Researcher: The target is a bacterial AraC effector-binding domain-containing protein.

Target sequence: MVGLATRTTNAAESSPSTAKIPLLWGRFTNEHWSERLEEVGAFGPTIAVYSAYESDVSGRYQLLVGRQVRDSRPVSPPLQIVSAAHGSYLAFRCSGPLPQAVIDGWGDVWAYFARDSAPARAYTFDFEVYPDRGSVEIWVAVREQPAD

Starting minibinder: MNRPKKFRKLLKNNPESGKVLSTMIGLFAFLRSQEEGPSREEVKKELLKFIEEVAEVYDLDDELVKFMRELVKRI

Modeller: All structures here, and all verdicts on whether binding rises, falls or holds, are computed rather than measured.

Researcher: How would binding shift if the binder took on Lys19→Tyr, Phe50→Trp and Leu71→Tyr?

Modeller: It would probably weaken greatly, so the starting design remains the current lead. Originally, Lys19 lies against target Ile21, Tyr50 and Trp106, Phe50 against Pro99 and Gln100, and Leu71 against Pro16 and Pro22. The larger rings may crowd these sites, but the variant has no reliable pose to check.

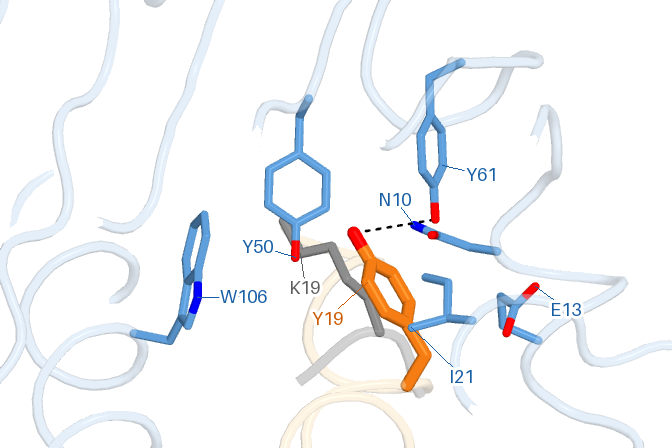
Lys19→Tyr near target Ile21, Tyr50 and Trp106, with old side chains gray, new ones orange and target residues blue in all close-ups. Dashes in these pictures mark polar contacts in a single prediction; some don't hold up in repeat predictions, and the text doesn't count them.

Researcher: Leu10→Tyr with Glu16→Gln: keep or toss?

Modeller: Toss; predicted binding worsens. Tyr10 extends from target Trp110 to Ala111 and Ala114. Gln16, however, loses glutamate's hydrogen bond to target Trp110 and replaces its salt bridge to Arg121 with a hydrogen bond. The missing charge may outweigh the added packing.

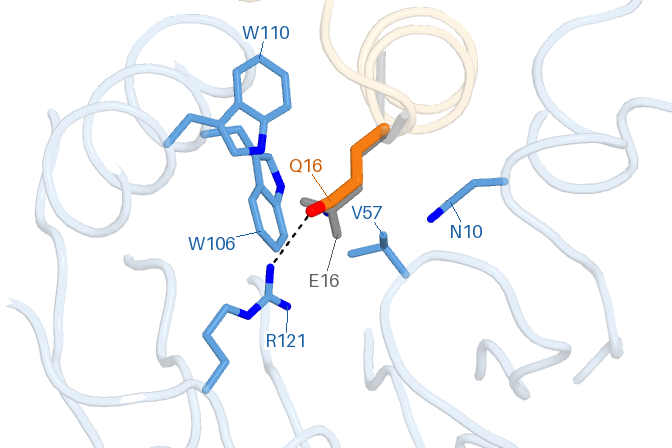
Glu16→Gln near target Val57, Trp110 and Arg121.

Researcher: Should I expect Leu10→Ile, Pro15→Leu, Leu27→Ala and Phe67→Leu to boost binding?

Modeller: No, expect a decline. Ile10 and Leu15 retain target Trp110 and Val57 respectively, but the smaller Ala27 loses target Pro99 and Leu67 loses Glu13. Binder Thr23 gains hydrogen bonds, apparently too little to offset the thinner packing.

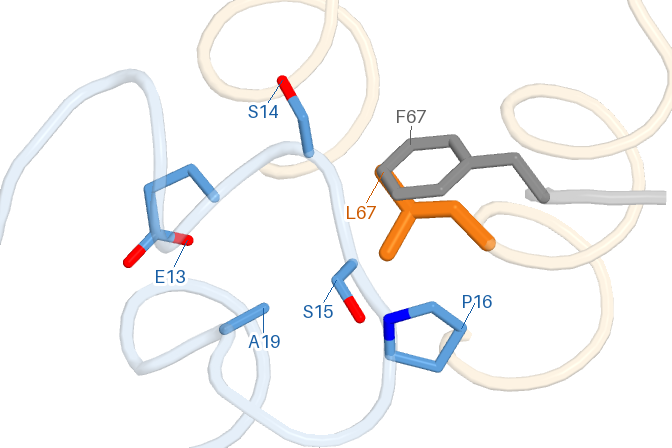
Phe67→Leu beside target Glu13 to Pro16.

Researcher: Do Gly18→His and Lys19→Arg impair binding?

Modeller: No, they improve predicted binding, and this variant becomes the current lead. In the binder's second helix, Gly18 only grazes the target, whereas His18 rests on Ser14. Arg19 keeps target Ile21 and Tyr50 and exchanges Trp106 for Tyr61, though it remains near the like-charged Arg121. Either mutation could help by filling space.

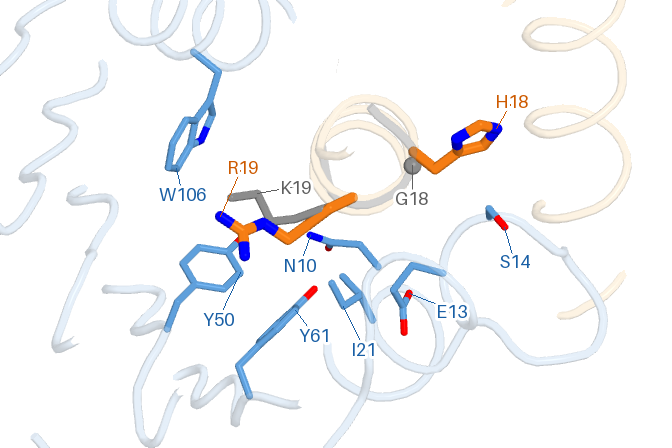
Gly18→His and Lys19→Arg near target Ser14, Ile21, Tyr50 and Tyr61.

Researcher: Do Phe7→Glu and Phe67→Tyr weaken or strengthen the grip?

Modeller: Neither; the modelled grip is essentially unchanged, so the lead stays. Tyr67 preserves the packing along target Glu13 to Pro16 and adds a hydrogen bond to Glu13's backbone. Glu7 gives up packing on target Asp104 and Gly107 and puts a negative charge near Asp104. The effects may cancel.

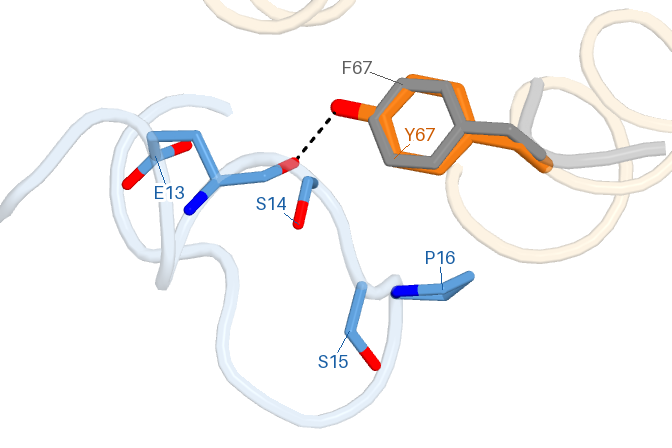
Phe67→Tyr beside target Glu13 to Pro16.

Researcher: How would binding shift with Phe28→Tyr, Val57→Lys and Phe67→Tyr in the binder?

Modeller: It would probably not shift, and none is adopted. Tyr28 sits on target Pro99 as phenylalanine does. Lys57 hydrogen-bonds to target Gln100, where valine has no lasting contact, and Tyr67 again bonds to Glu13's backbone. Exposed hydrogen bonds compete with water, which may limit their value.

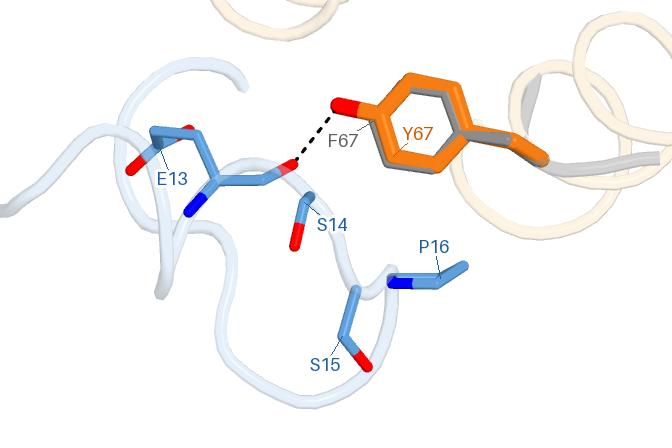
Phe67→Tyr with target Glu13, Ser14, Ser15 and Pro16.

Researcher: Glu16→Val, Arg19→Ala and Gln34→His: keep or toss?

Modeller: Toss; predicted binding falls sharply, with no dependable pose. Valine cannot form Glu16's salt bridge to target Arg121, and alanine lacks Arg19's reach toward Tyr50 and Tyr61. Binder Gln34 only brushes the target, so I suspect the other two positions.

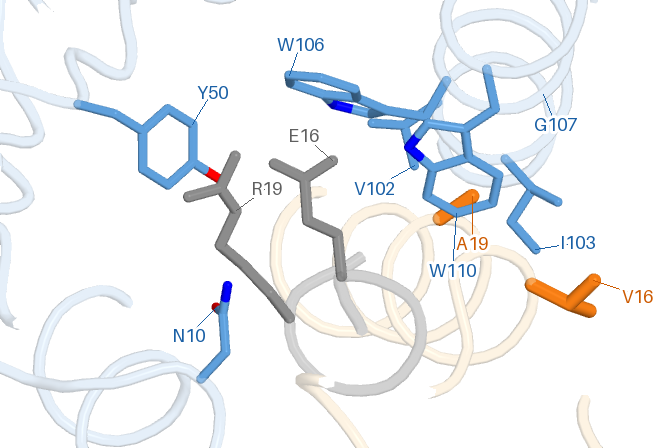
Glu16→Val and Arg19→Ala, overlaid on the earlier design's pose, near target Tyr50, Trp106 and Trp110.

Researcher: Should I expect a boost from Glu16→Pro, Arg19→Tyr and Thr23→Ser?

Modeller: No, expect a steep decline; the placement becomes uncertain. Proline removes Glu16's charge, Tyr19 substitutes a rigid ring for a flexible chain, and Ser23 alters the residue that hydrogen-bonds to target Tyr50. All lie in the second helix, and their effects cannot be separated.

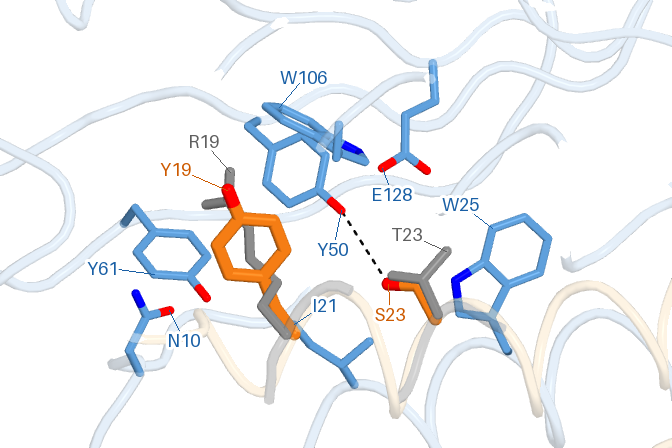
Arg19→Tyr and Thr23→Ser near target Ile21, Trp25, Tyr50 and Tyr61.

Researcher: Do Glu16→Trp, Tyr58→Asn and Phe67→Arg impair binding?

Modeller: Yes, severely in the prediction, which finds no trustworthy pose. Besides Glu16's salt bridge, the variant gives up the Tyr58 ring on target Ile103 and Asp104 and the Phe67 ring along Glu13 to Pro16. Disturbing these separate anchors together is plausibly too much.

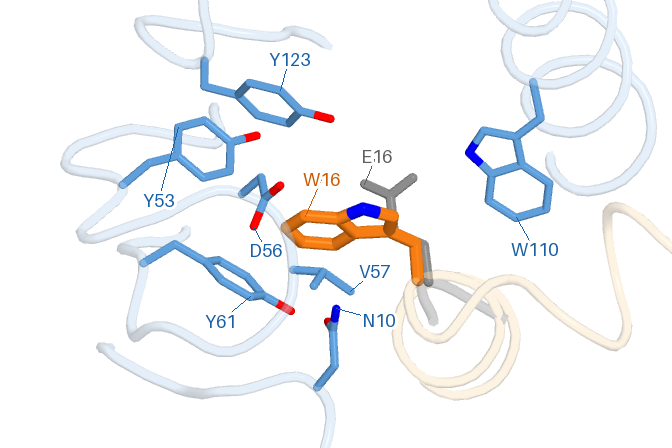
Glu16→Trp near target Tyr53, Val57 and Trp110.

Researcher: Do Glu16→Leu and Phe28→Tyr weaken or strengthen the grip?

Modeller: They weaken the predicted grip greatly. Leu16 still touches target Val57 and Trp110 but forms neither the hydrogen bond nor the salt bridge. Tyr28 keeps target Pro99 and appears harmless in an earlier variant, so the lost polar bonds are the likelier cause.

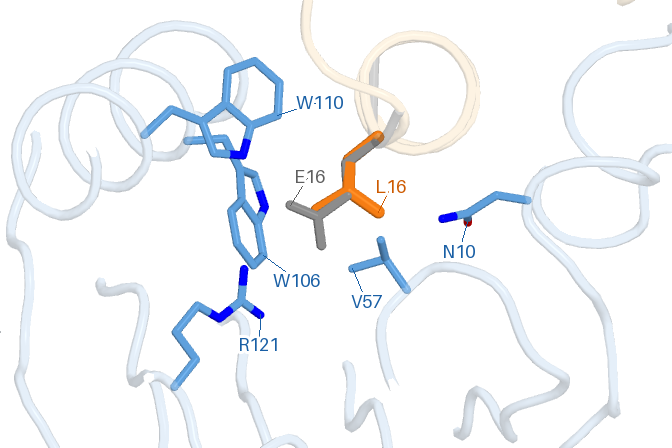
Glu16→Leu near target Val57, Trp110 and Arg121.

Researcher: How would binding shift with Arg3→Tyr and Leu31→Val?

Modeller: It would likely weaken. Tyr3 loses arginine's contact with target Asp104, along with a charge suited to that acidic residue. Val31 still meets target Leu98 and Arg133, but the backbone hydrogen bond to Arg133 disappears. Either loss could matter.

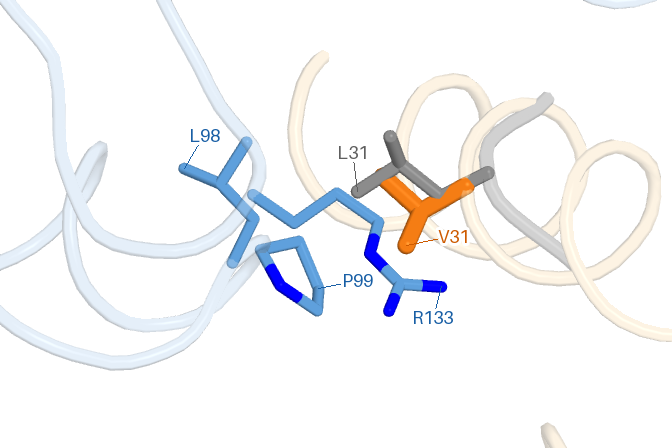
Leu31→Val near target Leu98, Pro99 and Arg133.

Researcher: Phe7→Leu, Met24→Val and Phe28→Tyr: keep or toss?

Modeller: Keep; predicted binding improves, making this the current lead. Val24 retains target Pro99 and Ile103 and adds Val102, so a compact, branched side chain may fit this hydrophobic patch better. Leu7 keeps target Gly107 but leaves Asp104, and Tyr28 stays on Pro99. No mutation can take sole credit.

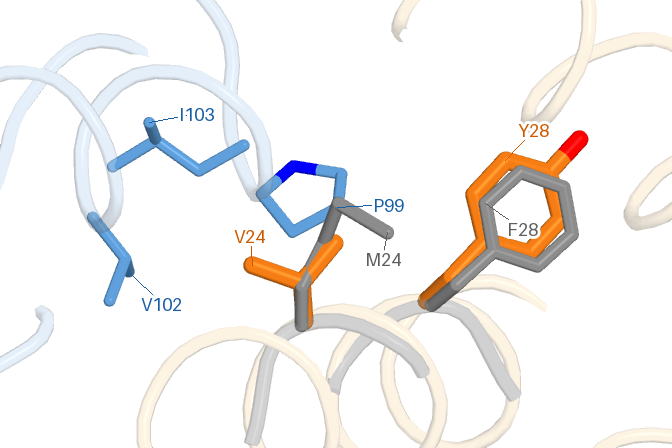
Met24→Val and Phe28→Tyr against target Pro99, Val102 and Ile103.

Researcher: Should I expect Pro15→Ile, Phe67→Trp and Arg74→Phe to boost binding?

Modeller: No, expect about the same, so the lead stays. Ile15 adds target Ser58 to its Val57 contact. Trp67 packs less widely but hydrogen-bonds to the backbone of target Glu13 and Ser14. Phe74 trades arginine's bonds to the target's Pro16 and Ala19 backbone for extra packing on Pro22. These exchanges seem to balance.

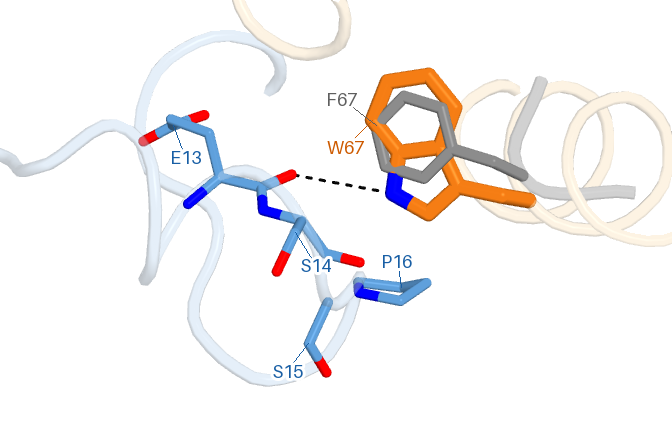
Phe67→Trp beside target Glu13 to Pro16.

Researcher: Do Glu16→Asp and Phe67→Ile impair binding?

Modeller: Yes, predicted binding suffers badly. Asp16 keeps its bonds to target Trp110 and Arg121 and adds one to Asn10, so its contacts do not explain the drop. Ile67 retains only target Pro16, losing Glu13 through Ser15. The missing ring is a suspect, though the shorter acid may also contribute.

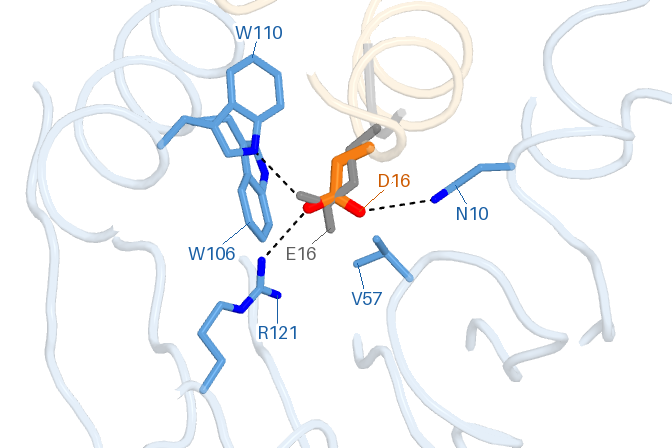
Glu16→Asp near target Asn10, Trp110 and Arg121.

Researcher: Do Leu27→Gln, Phe67→Tyr and Arg74→Gly weaken or strengthen the grip?

Modeller: They weaken the modelled grip greatly. Gln27 hydrogen-bonds to target Tyr130 but brings a polar group against Trp25 and Pro99. Gly74 loses arginine's backbone bonds and its packing on target Pro16, and binder Thr23 loses its bond to Tyr50. Tyr67 makes its usual contacts, so the other mutations look more responsible.

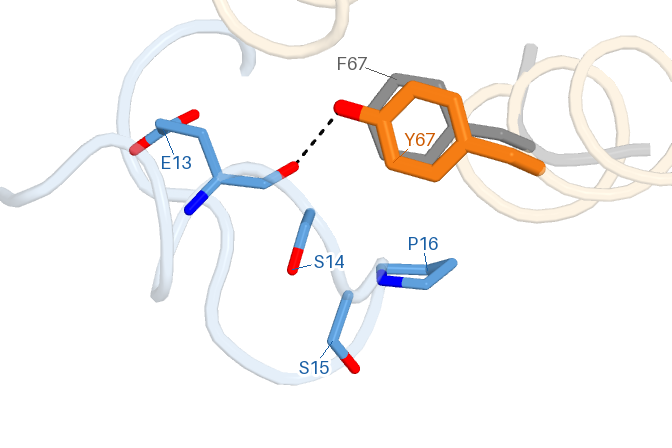
Phe67→Tyr along target Glu13 to Pro16.

Researcher: How would binding shift with Val24→Thr and Phe30→Leu?

Modeller: It would probably not shift, and the lead stands. Thr24 loses target Val102, while Leu30 keeps target Phe28, Thr29 and Thr46 but loses Trp25 and Ser34. Binder Arg19 gains a hydrogen bond to target Tyr53, which might compensate.

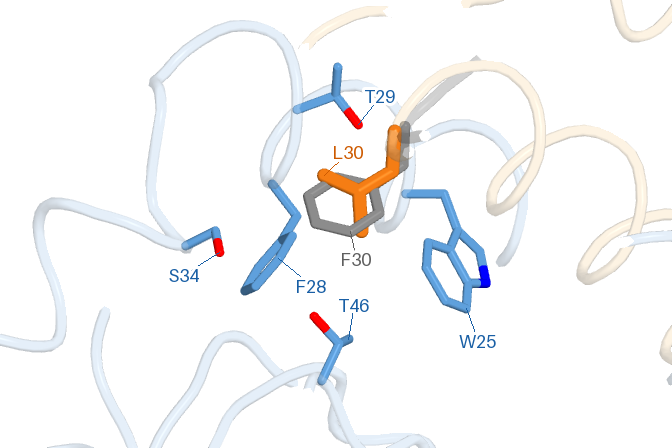
Phe30→Leu near target Trp25, Phe28, Thr29, Ser34 and Thr46.

Researcher: Glu16→Gln, Leu27→Phe, Glu35→Leu and Phe67→Val: keep or toss?

Modeller: Toss; predicted binding is far worse, without a credible pose. Binder Glu16 and Glu35 no longer offer charges to target Arg121 and Arg133, position 67 loses its ring, and Phe27 may crowd target Trp25 and Tyr130. The blame cannot be divided.

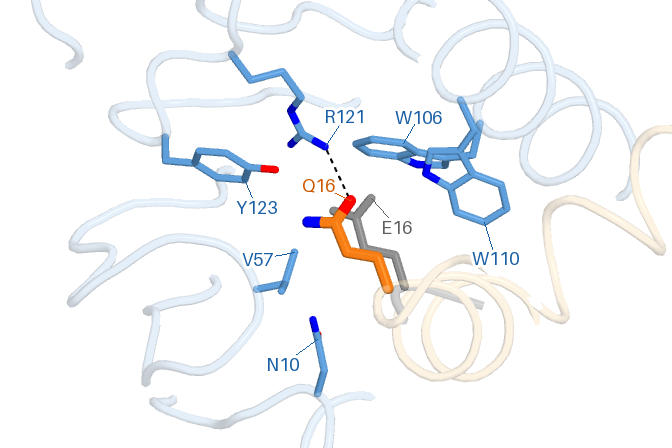
Glu16→Gln near target Val57, Trp110 and Arg121.

Researcher: Should I expect Asn2→Ser, Leu10→Met, Ser22→Ala and Phe67→Tyr to boost binding?

Modeller: Yes, a boost is likely, and this becomes the current lead. Met10 adds target Gly107 to its Trp110 contact. Ala22 keeps target Ile21 and Pro22, nonpolar neighbours that may suit it better than serine. Tyr67 bonds to target Glu13's backbone, though earlier variants carrying it show no gain. Position 2 has no steady contact before or after, and the credit stays with the combination.

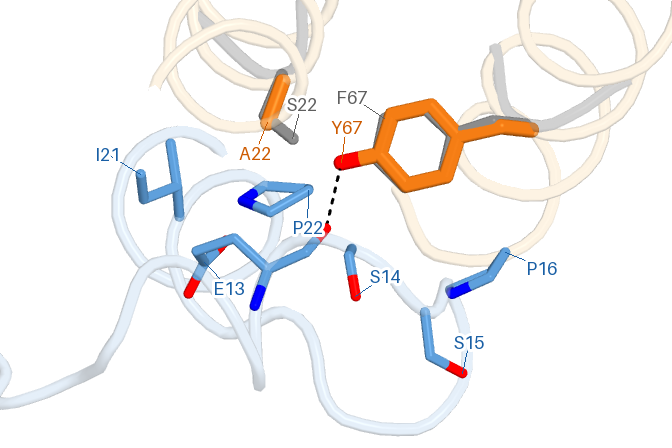
Phe67→Tyr and Ser22→Ala near target Glu13 to Pro16, Ile21 and Pro22.

Researcher: Which design is best overall?

Modeller: That last variant, which has a confidently modelled interface and is predicted to bind far better than the start. It carries Asn2→Ser, Phe7→Leu, Leu10→Met, Gly18→His, Lys19→Arg, Ser22→Ala, Met24→Val, Phe28→Tyr and Phe67→Tyr.

Final sequence: MSRPKKLRKMLKNNPESHRVLATVIGLYAFLRSQEEGPSREEVKKELLKFIEEVAEVYDLDDELVKYMRELVKRI

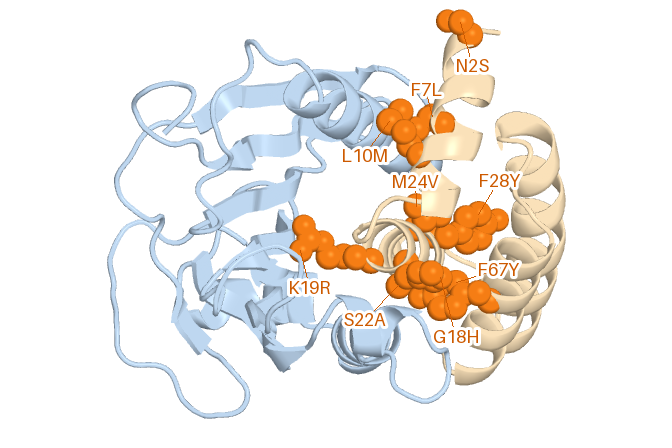
The final complex, with the target pale blue, the binder pale orange and side chains that differ from the start as orange spheres.

Researcher: What does this target want from a binder?

Modeller: The predictions favor a largely hydrophobic second helix flanked by polar anchors. Val20, Val24 and Leu27 cover the surface formed by target Trp25, Pro99, Val102, Ile103 and Trp106, with Ala22 against Ile21 and Pro22. Met10 and Leu11 from the first helix cover target Trp110.

The clearest preference is glutamate at binder position 16, bonding to target Trp110 and Arg121: every variant replacing it fares worse, although each has other mutations too. The best design also places His18 on target Ser14 and Arg19 against Tyr50 and Tyr61, and retains Thr23's bond to Tyr50, Arg3 near Asp104 and Asp108, and Leu31 and Glu35 at Arg133.

In the fourth helix, the predictions favor an aromatic ring at 67 along target Glu13 to Pro16, and a large side chain at 74. They argue against tyrosine or alanine at 19, replacing Leu27, and stripping either of those fourth-helix side chains, though all that evidence comes from combined mutations. Positions 24 and 30 appear to tolerate modest changes, and extra hydrogen bonds do not reliably improve predicted binding.